A methionine on one helix of BAG family molecular chaperone regulator 2, from Arabidopsis thaliana, lies within reach of all three binding loops of the nanobody studied here. Structures and outcomes alike are computed, so every statement about binding is a prediction from a modeled interface, not a measurement.

Target sequence: GPGSSSKAISDISFQVERLAGQLSAFDTVIGKGGKVEEKNLENLMEMLMNQLVKLDAISGDGDVKLKKKMQEERLHKYVEALDLLKIKNS

Starting nanobody: QVQLVESGGGLVQAGGTLKLSCAASGSTISSLHMAWYRQAPGKQRELVASISRSGNINYADSVKGRFTISKDNAENTLYLRMNSLKPEDTAVYYCKALEYSGGKANSYWGQGTQVTVSS

Numbering is sequential along each chain, not an antibody scheme. The methionine is the target's Met49, with acidic Glu42 and Glu46 to one side and Leu52, Val53 and Asp56 to the other; a second helical stretch supplies Val79, Glu80 and Asp83. All mutations are in the binder. Each trial is made from and compared with the working design, the best so far, which begins as the starting nanobody.

What follows from proline in place of Ala35 and aspartate in place of Tyr100? Predicted affinity decreases sharply, and no reliable complex emerges. In CDR3, Tyr100 lay against the target's Met45, Met49 and Val79 and hydrogen-bonded to its Asp83. Aspartate may repel that acid, while proline may distort the end of CDR1.

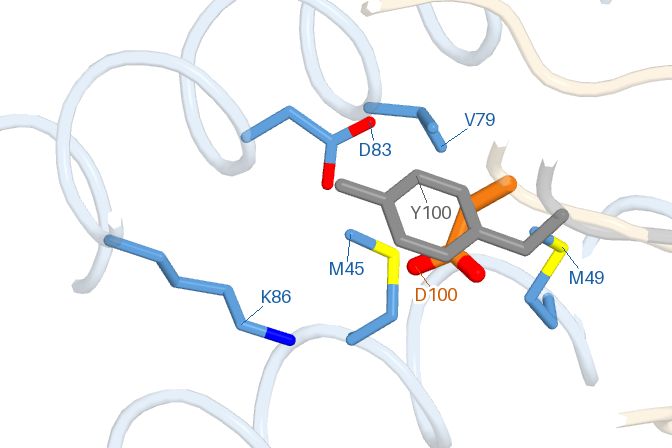
Aspartate in place of Tyr100, with the old side chain gray, the new one orange, and target Met45, Met49, Val79 and Asp83 blue. Dashes in these pictures mark polar contacts in a single prediction; the discussion ignores those that don't recur across predictions.

How does the binder fare with histidine in place of Ser54, methionine in place of Leu98 and glutamine in place of Gly103? The predicted loss is large. The nanobody docks differently: position 54 in CDR2 trades hydrogen bonds with target Glu46 for one with Asp83, and position 98 in CDR3 leaves target Met49 and Leu52 for His76 and Val79.

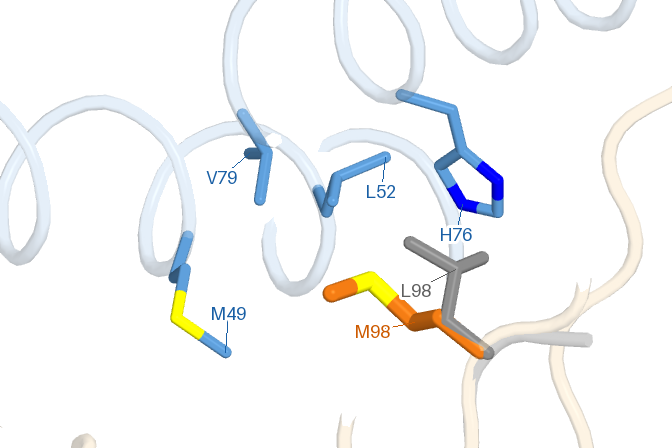
Methionine in place of Leu98, with the binders overlaid near target Met49, Leu52, His76 and Val79.

What about aspartate in place of Thr28 and tyrosine in place of both His33 and Ser54? These are predicted to destabilize the complex severely, leaving its geometry uncertain. Thr28 had no lasting contact, but His33 in CDR1 rested on target Met49 and Asn50, and Ser54 bonded to target Glu46. The larger rings may fit these sites poorly.

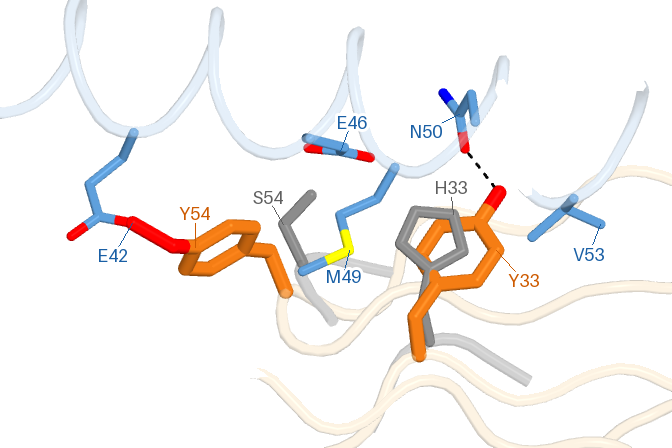
Tyrosine in place of His33 and Ser54, near target Glu46, Met49 and Asn50.

What comes of tryptophan in place of His33 and methionine in place of Ser50? Predicted affinity decreases. Tryptophan covers target Glu46 and Met49 and bonds to Asn50, while the new CDR2 methionine meets target Asn50, Val53 and Lys54. However, binder Leu47 loses target Val53 and binder Arg53 loses target Met49, suggesting that added bulk displaces existing contacts.

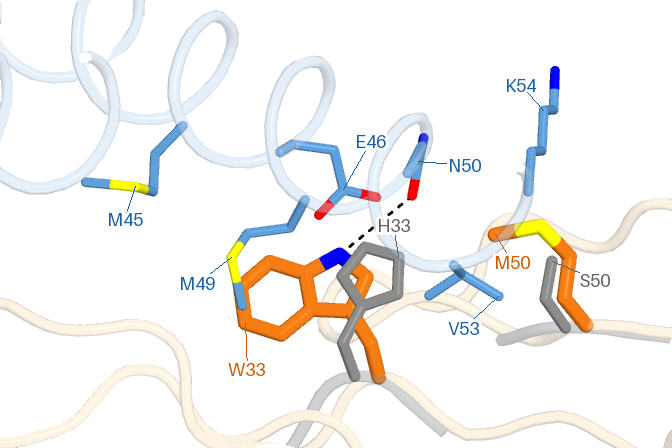
Tryptophan in place of His33 and methionine in place of Ser50, beside target Met49, Asn50 and Val53.

What happens with phenylalanine in place of His33, arginine in place of Ser54 and aspartate in place of Asn106? Predicted affinity increases, and all three enter the working design. Phe33 keeps target Met49 and Asn50 and adds Val53, plausibly a better nonpolar match. Arg54 bonds to target Asn43, binder Arg53 gains a salt bridge to target Glu46, and Asp106 makes no lasting contact. No single mutation can take the credit.

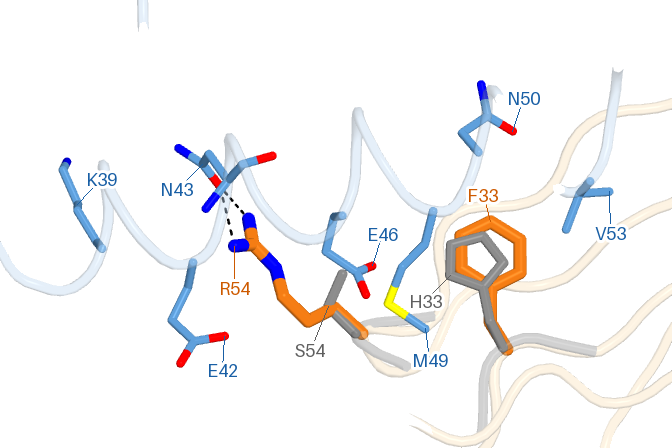
Phenylalanine in place of His33 and arginine in place of Ser54, with target Asn43, Glu46, Met49 and Val53.

What is the effect of asparagine in place of each of Phe33, Arg53 and Gly103? It is predicted to be strongly deleterious, with no dependable docking. Likely costs are the ring's cover of target Met49 and Val53 and the arginine's salt bridges to target Glu42 and Glu46, which a short neutral amide cannot reproduce.

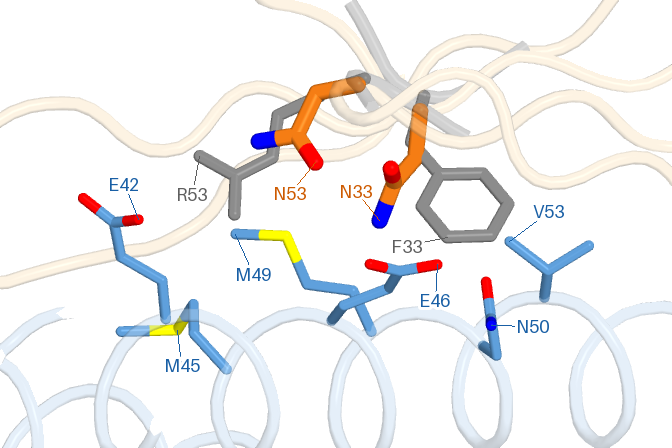
Asparagine in place of Phe33 and Arg53, near target Glu42, Glu46 and Met49.

And threonine in place of Phe33, with serine in place of Asn58? Predicted affinity decreases greatly. Threonine only grazes the target's Glu46, Met49 and Val53. Since Asn58 in CDR2 had merely brushed target Asn50, the missing ring is the likelier cause.

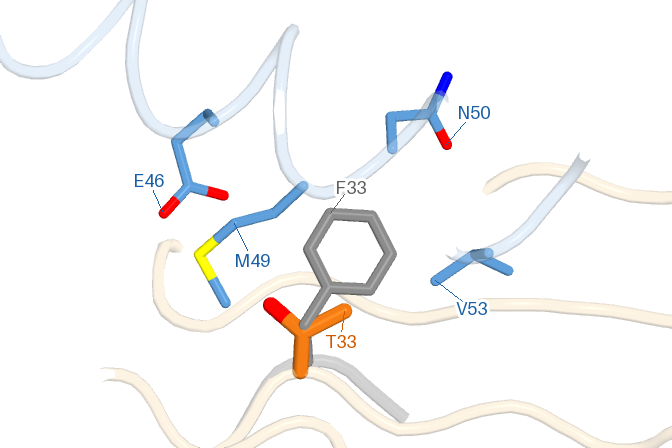
Threonine in place of Phe33, with target Glu46, Met49, Asn50 and Val53.

How do isoleucine in place of Phe33 and alanine in place of Tyr100 compare? They bring a large predicted loss and no trustworthy structure. Two rings that bordered target Met49 disappear together, and smaller side chains, though nonpolar, probably cannot span the same surface.

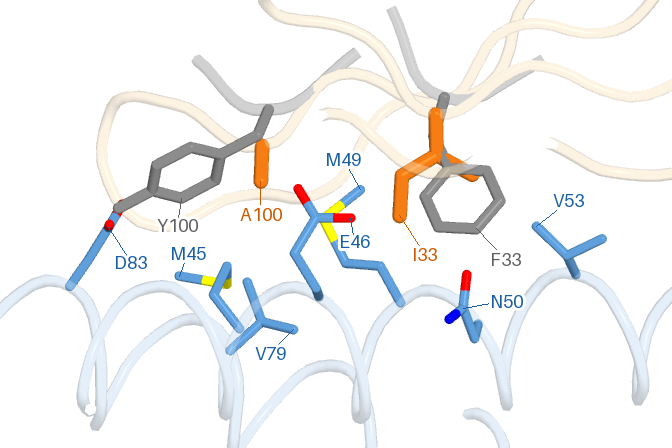
Isoleucine in place of Phe33 and alanine in place of Tyr100, near target Met45, Met49 and Val53.

What results from glycine in place of Phe33, histidine in place of Leu98 and arginine in place of Lys104? The set is predicted to destabilize the complex greatly, and placement is uncertain. Glycine strips away the ring, while histidine brings polarity to a position that faced the target's oily Met49 and Leu52. Lys104 had only marginal contacts to lose.

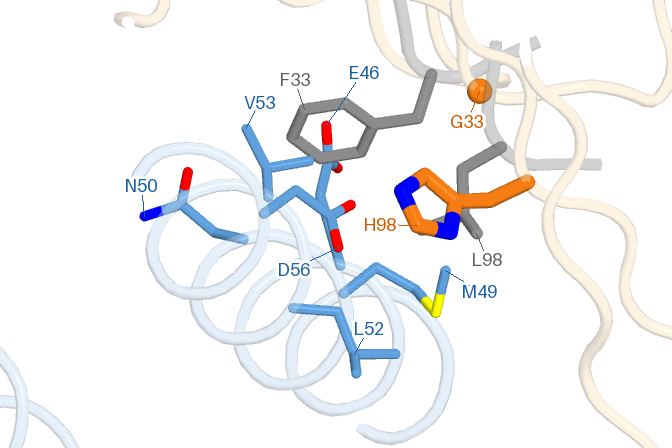
Glycine in place of Phe33 and histidine in place of Leu98, with target Met49, Leu52 and Val53.

What of serine in place of Phe33 and proline in place of Ala105? Predicted affinity decreases steeply, without a settled binding mode. Serine is probably too small and polar to replace the ring over target Met49 and Val53, though proline could also constrain CDR3.

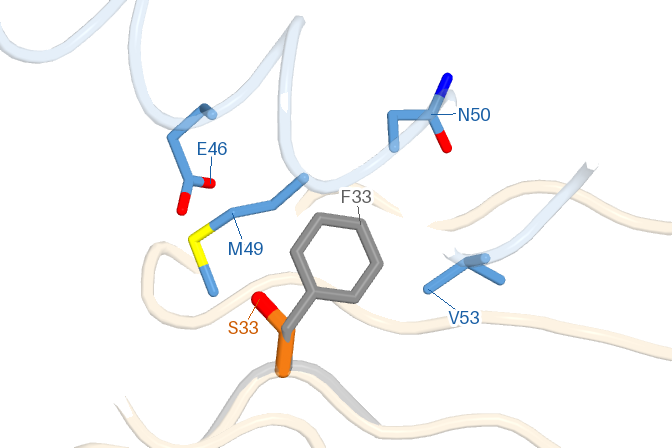
Serine in place of Phe33, overlaid on the earlier complex near target Met49, Asn50 and Val53.

Where do lysine in place of Ala35 and asparagine in place of Arg54 lead? They lead to a large predicted loss, with no credible arrangement of the pair. Ala35 sat at the edge of target Val53, where a long charged chain may not fit. Arg54's contacts with target Asn43 and Glu46 are also put at risk.

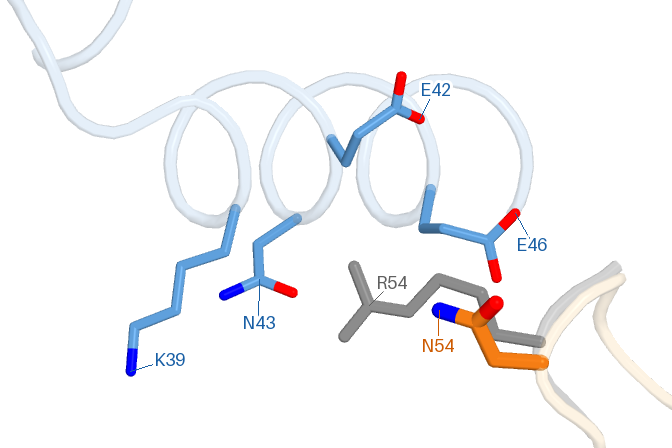
Asparagine in place of Arg54, overlaid on the earlier complex near target Glu42, Asn43 and Glu46.

What changes with glycine in place of Arg53, leucine in place of Lys96 and asparagine in place of Gly103? The combination is predicted to be highly deleterious. The binder shifts, having lost Arg53's salt bridges to target Glu42 and Glu46 and Lys96's to target Asp56. Those charge pairs, at opposite ends of the nonpolar patch, may set its orientation.

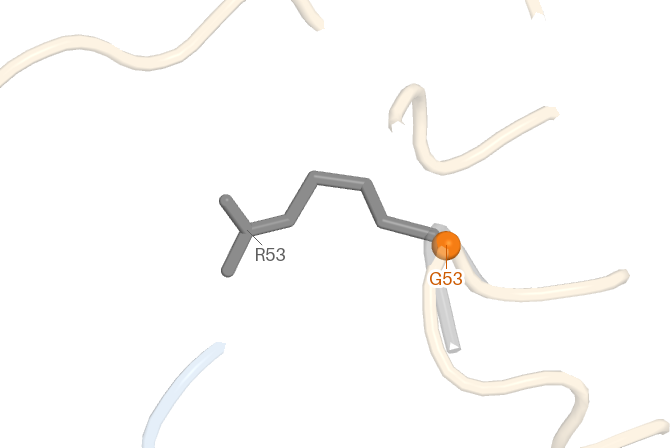
Glycine in place of Arg53, with the two binders overlaid.

How does the complex respond to isoleucine in place of Leu98 and phenylalanine in place of Tyr100? Predicted affinity decreases sharply. Ile98 keeps target Met49 but loses Leu52, Phe100 holds none of tyrosine's contacts steadily, and binder Arg53 loses its bridge to target Glu46. Even moving a branch and removing a hydroxyl can apparently unsettle CDR3.

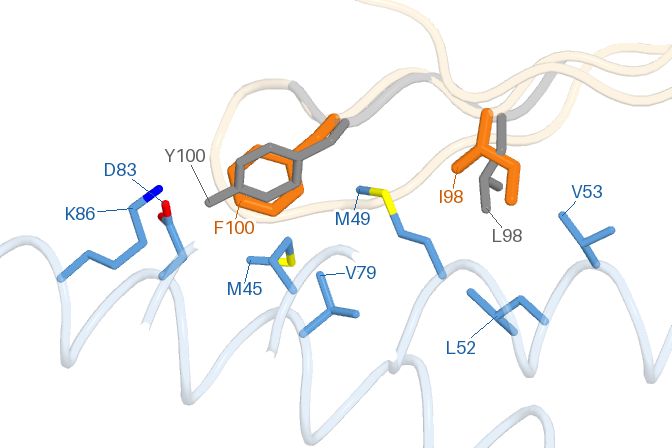
Isoleucine in place of Leu98 and phenylalanine in place of Tyr100, with target Met49, Leu52 and Asp83.

What about serine in place of Arg54 and glutamine in place of Tyr100? The pair is predicted to be beneficial and joins the working design. The restored Ser54 again hydrogen-bonds to target Glu46 through side chain and backbone. Gln100 stays against target Met45 and Met49 but gives up Val79 and Asp83, and the backbone of binder Gly103 now bonds to that aspartate, perhaps compensating. Either mutation could drive the gain.

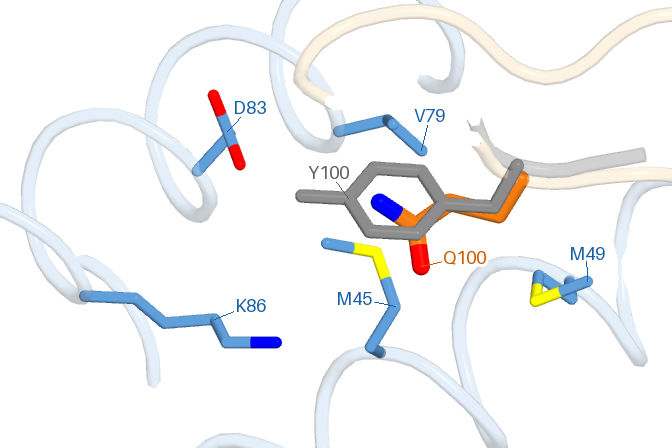
Glutamine in place of Tyr100, with target Met45, Met49, Val79 and Asp83.

What follows from tyrosine in place of Ser54 and proline in place of Ala105? There is a predicted loss. Tyrosine bonds to target Glu42 and leans on Glu46, while proline settles against target Leu52, His76 and Val79. These added contacts do not explain the result, although serine's lost bonds to target Glu46 might.

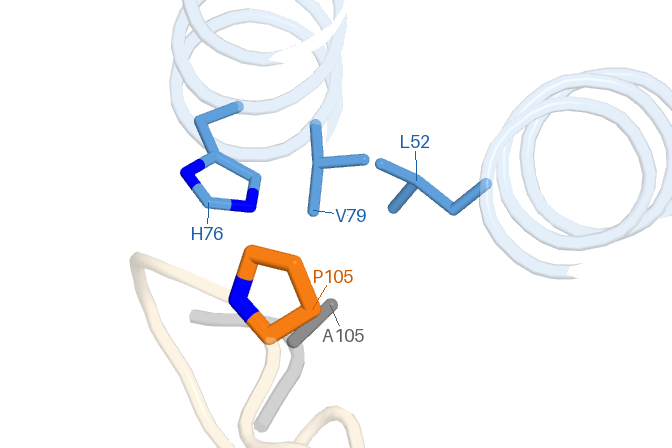
Proline in place of Ala105, beside target Leu52, His76 and Val79.

How does the binder fare with tyrosine in place of Phe33, serine in place of Glu99 and leucine in place of Gln100? Predicted affinity decreases greatly, and docking is unreliable. Glu99 had no lasting contact, so suspicion falls on the extra hydroxyl near target Met49 and Val53, or on the loss of glutamine's polar tip.

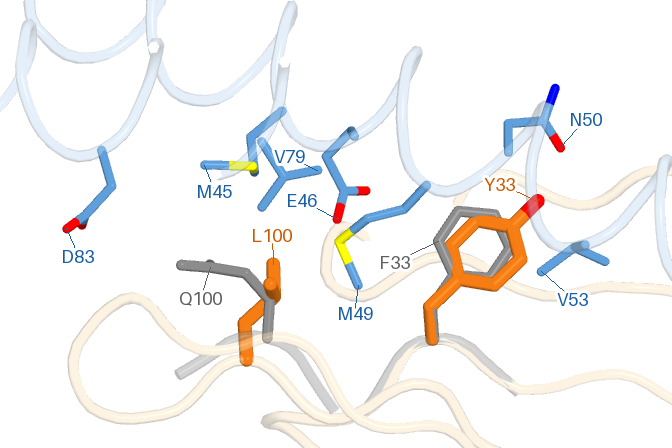
Tyrosine in place of Phe33 and leucine in place of Gln100, overlaid on the earlier complex near target Met45, Met49 and Val53.

And tyrosine in place of both Phe33 and Gln100? This is predicted to destabilize the complex severely. The binder relocates, with Tyr33 bonding to target Glu80 and Tyr100 to target Glu72 and His76. Because earlier working designs accommodate Tyr100, the hydroxyl at position 33 is the more probable cause.

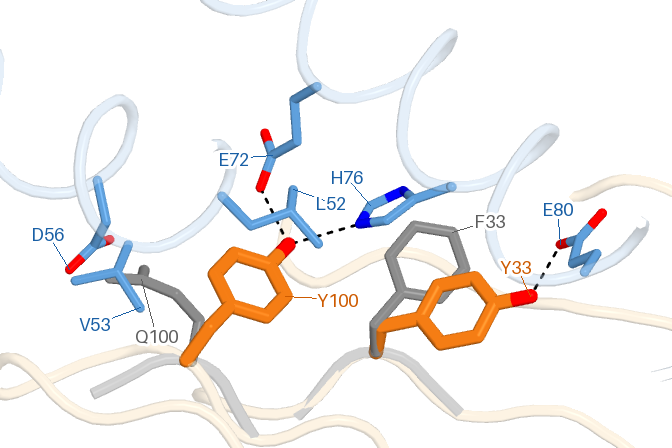
Tyrosine in place of Phe33 and Gln100, with the binders overlaid near target Leu52, Glu72, His76 and Glu80.

What comes of arginine in place of Phe33, proline in place of Ser50 and tyrosine in place of Gly103? A large predicted loss follows. In a rearranged complex, Arg33 pairs with target Asp56, and Tyr103 lies on target Asn50 and Val53, where the phenylalanine had been. The new salt bridge apparently cannot repay the loss of the original fit.

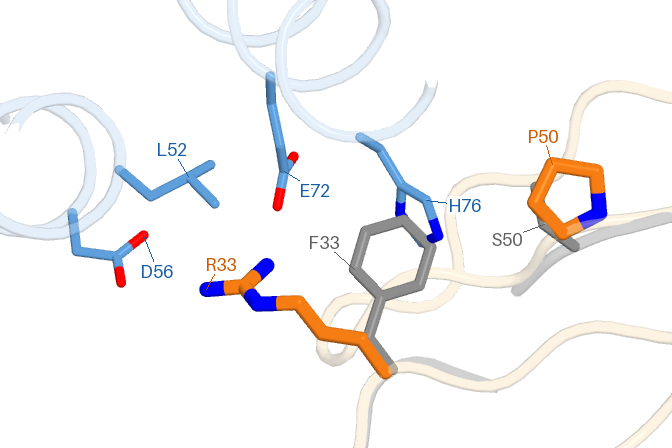
Arginine in place of Phe33 and proline in place of Ser50, with the binders overlaid near target Leu52, Asp56 and His76.

What happens with phenylalanine in place of Ser50, tyrosine in place of Gly102 and aspartate in place of Ser107? These mutations are predicted to be strongly deleterious. Phe50 meets target Asn50, Val53 and Lys54, and Tyr102 reaches target Ile87, but Asp107 sits close to the target's Asp56. Repulsion there, along with hydrogen bonds lost by binder Gln44 and Arg53, may outweigh the extra packing.

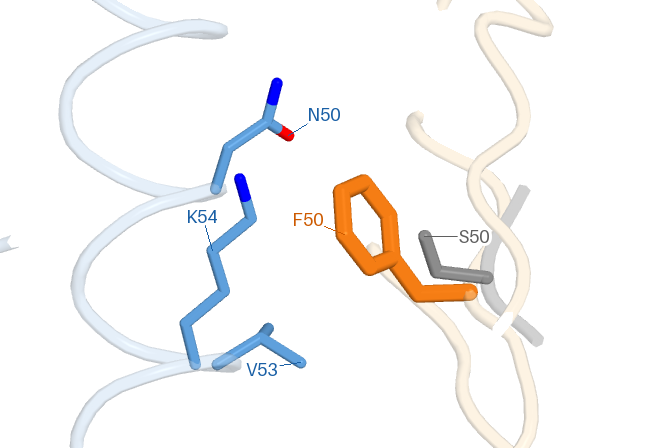
Phenylalanine in place of Ser50, with target Asn50, Val53 and Lys54.

The best design overall carries phenylalanine in place of His33, glutamine in place of Tyr100 and aspartate in place of Asn106, with serine back at position 54. It shows a large predicted gain over the start, and its interface is modeled with confidence.

Final nanobody: QVQLVESGGGLVQAGGTLKLSCAASGSTISSLFMAWYRQAPGKQRELVASISRSGNINYADSVKGRFTISKDNAENTLYLRMNSLKPEDTAVYYCKALEQSGGKADSYWGQGTQVTVSS

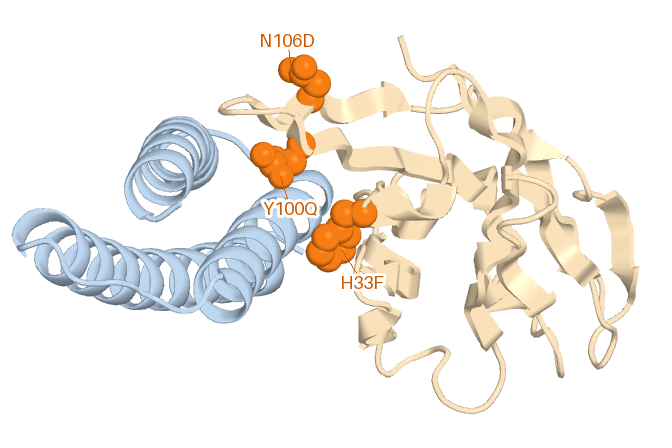
The whole final complex, with the target pale blue, the binder pale orange and side chains that differ from the start as orange spheres.

For this target, the predictions favor a nonpolar center flanked by polar anchors. At the center, binder Phe33 offers a plain aromatic ring to target Met49 and Val53, and binder Leu98 covers target Met49 and Leu52. Position 100 appears to suit a neutral, polar-tipped side chain, glutamine or tyrosine, lying along target Met45 and Met49.

Around that center, the favored design gives the target's acids partners. Binder Arg53 brings positive charge to target Glu42 and Glu46, as binder Lys96 does to target Asp56. The binder's small Ser52 and Ser54 hydrogen-bond to target Glu46, though arginine is also accommodated at 54, and its Gly103 backbone serves target Asp83. Framework residues Tyr37, Gln44, Arg45, Leu47 and Trp109 complete the interface but are never varied.

The predictions disfavor small, charged or hydroxyl-bearing replacements for the binder's Phe33, removal of its salt bridges, bulk at its position 50, and new acids near the target's Asp56 or Asp83. Since every trial combines mutations, these preferences are inferences, best supported at binder position 33.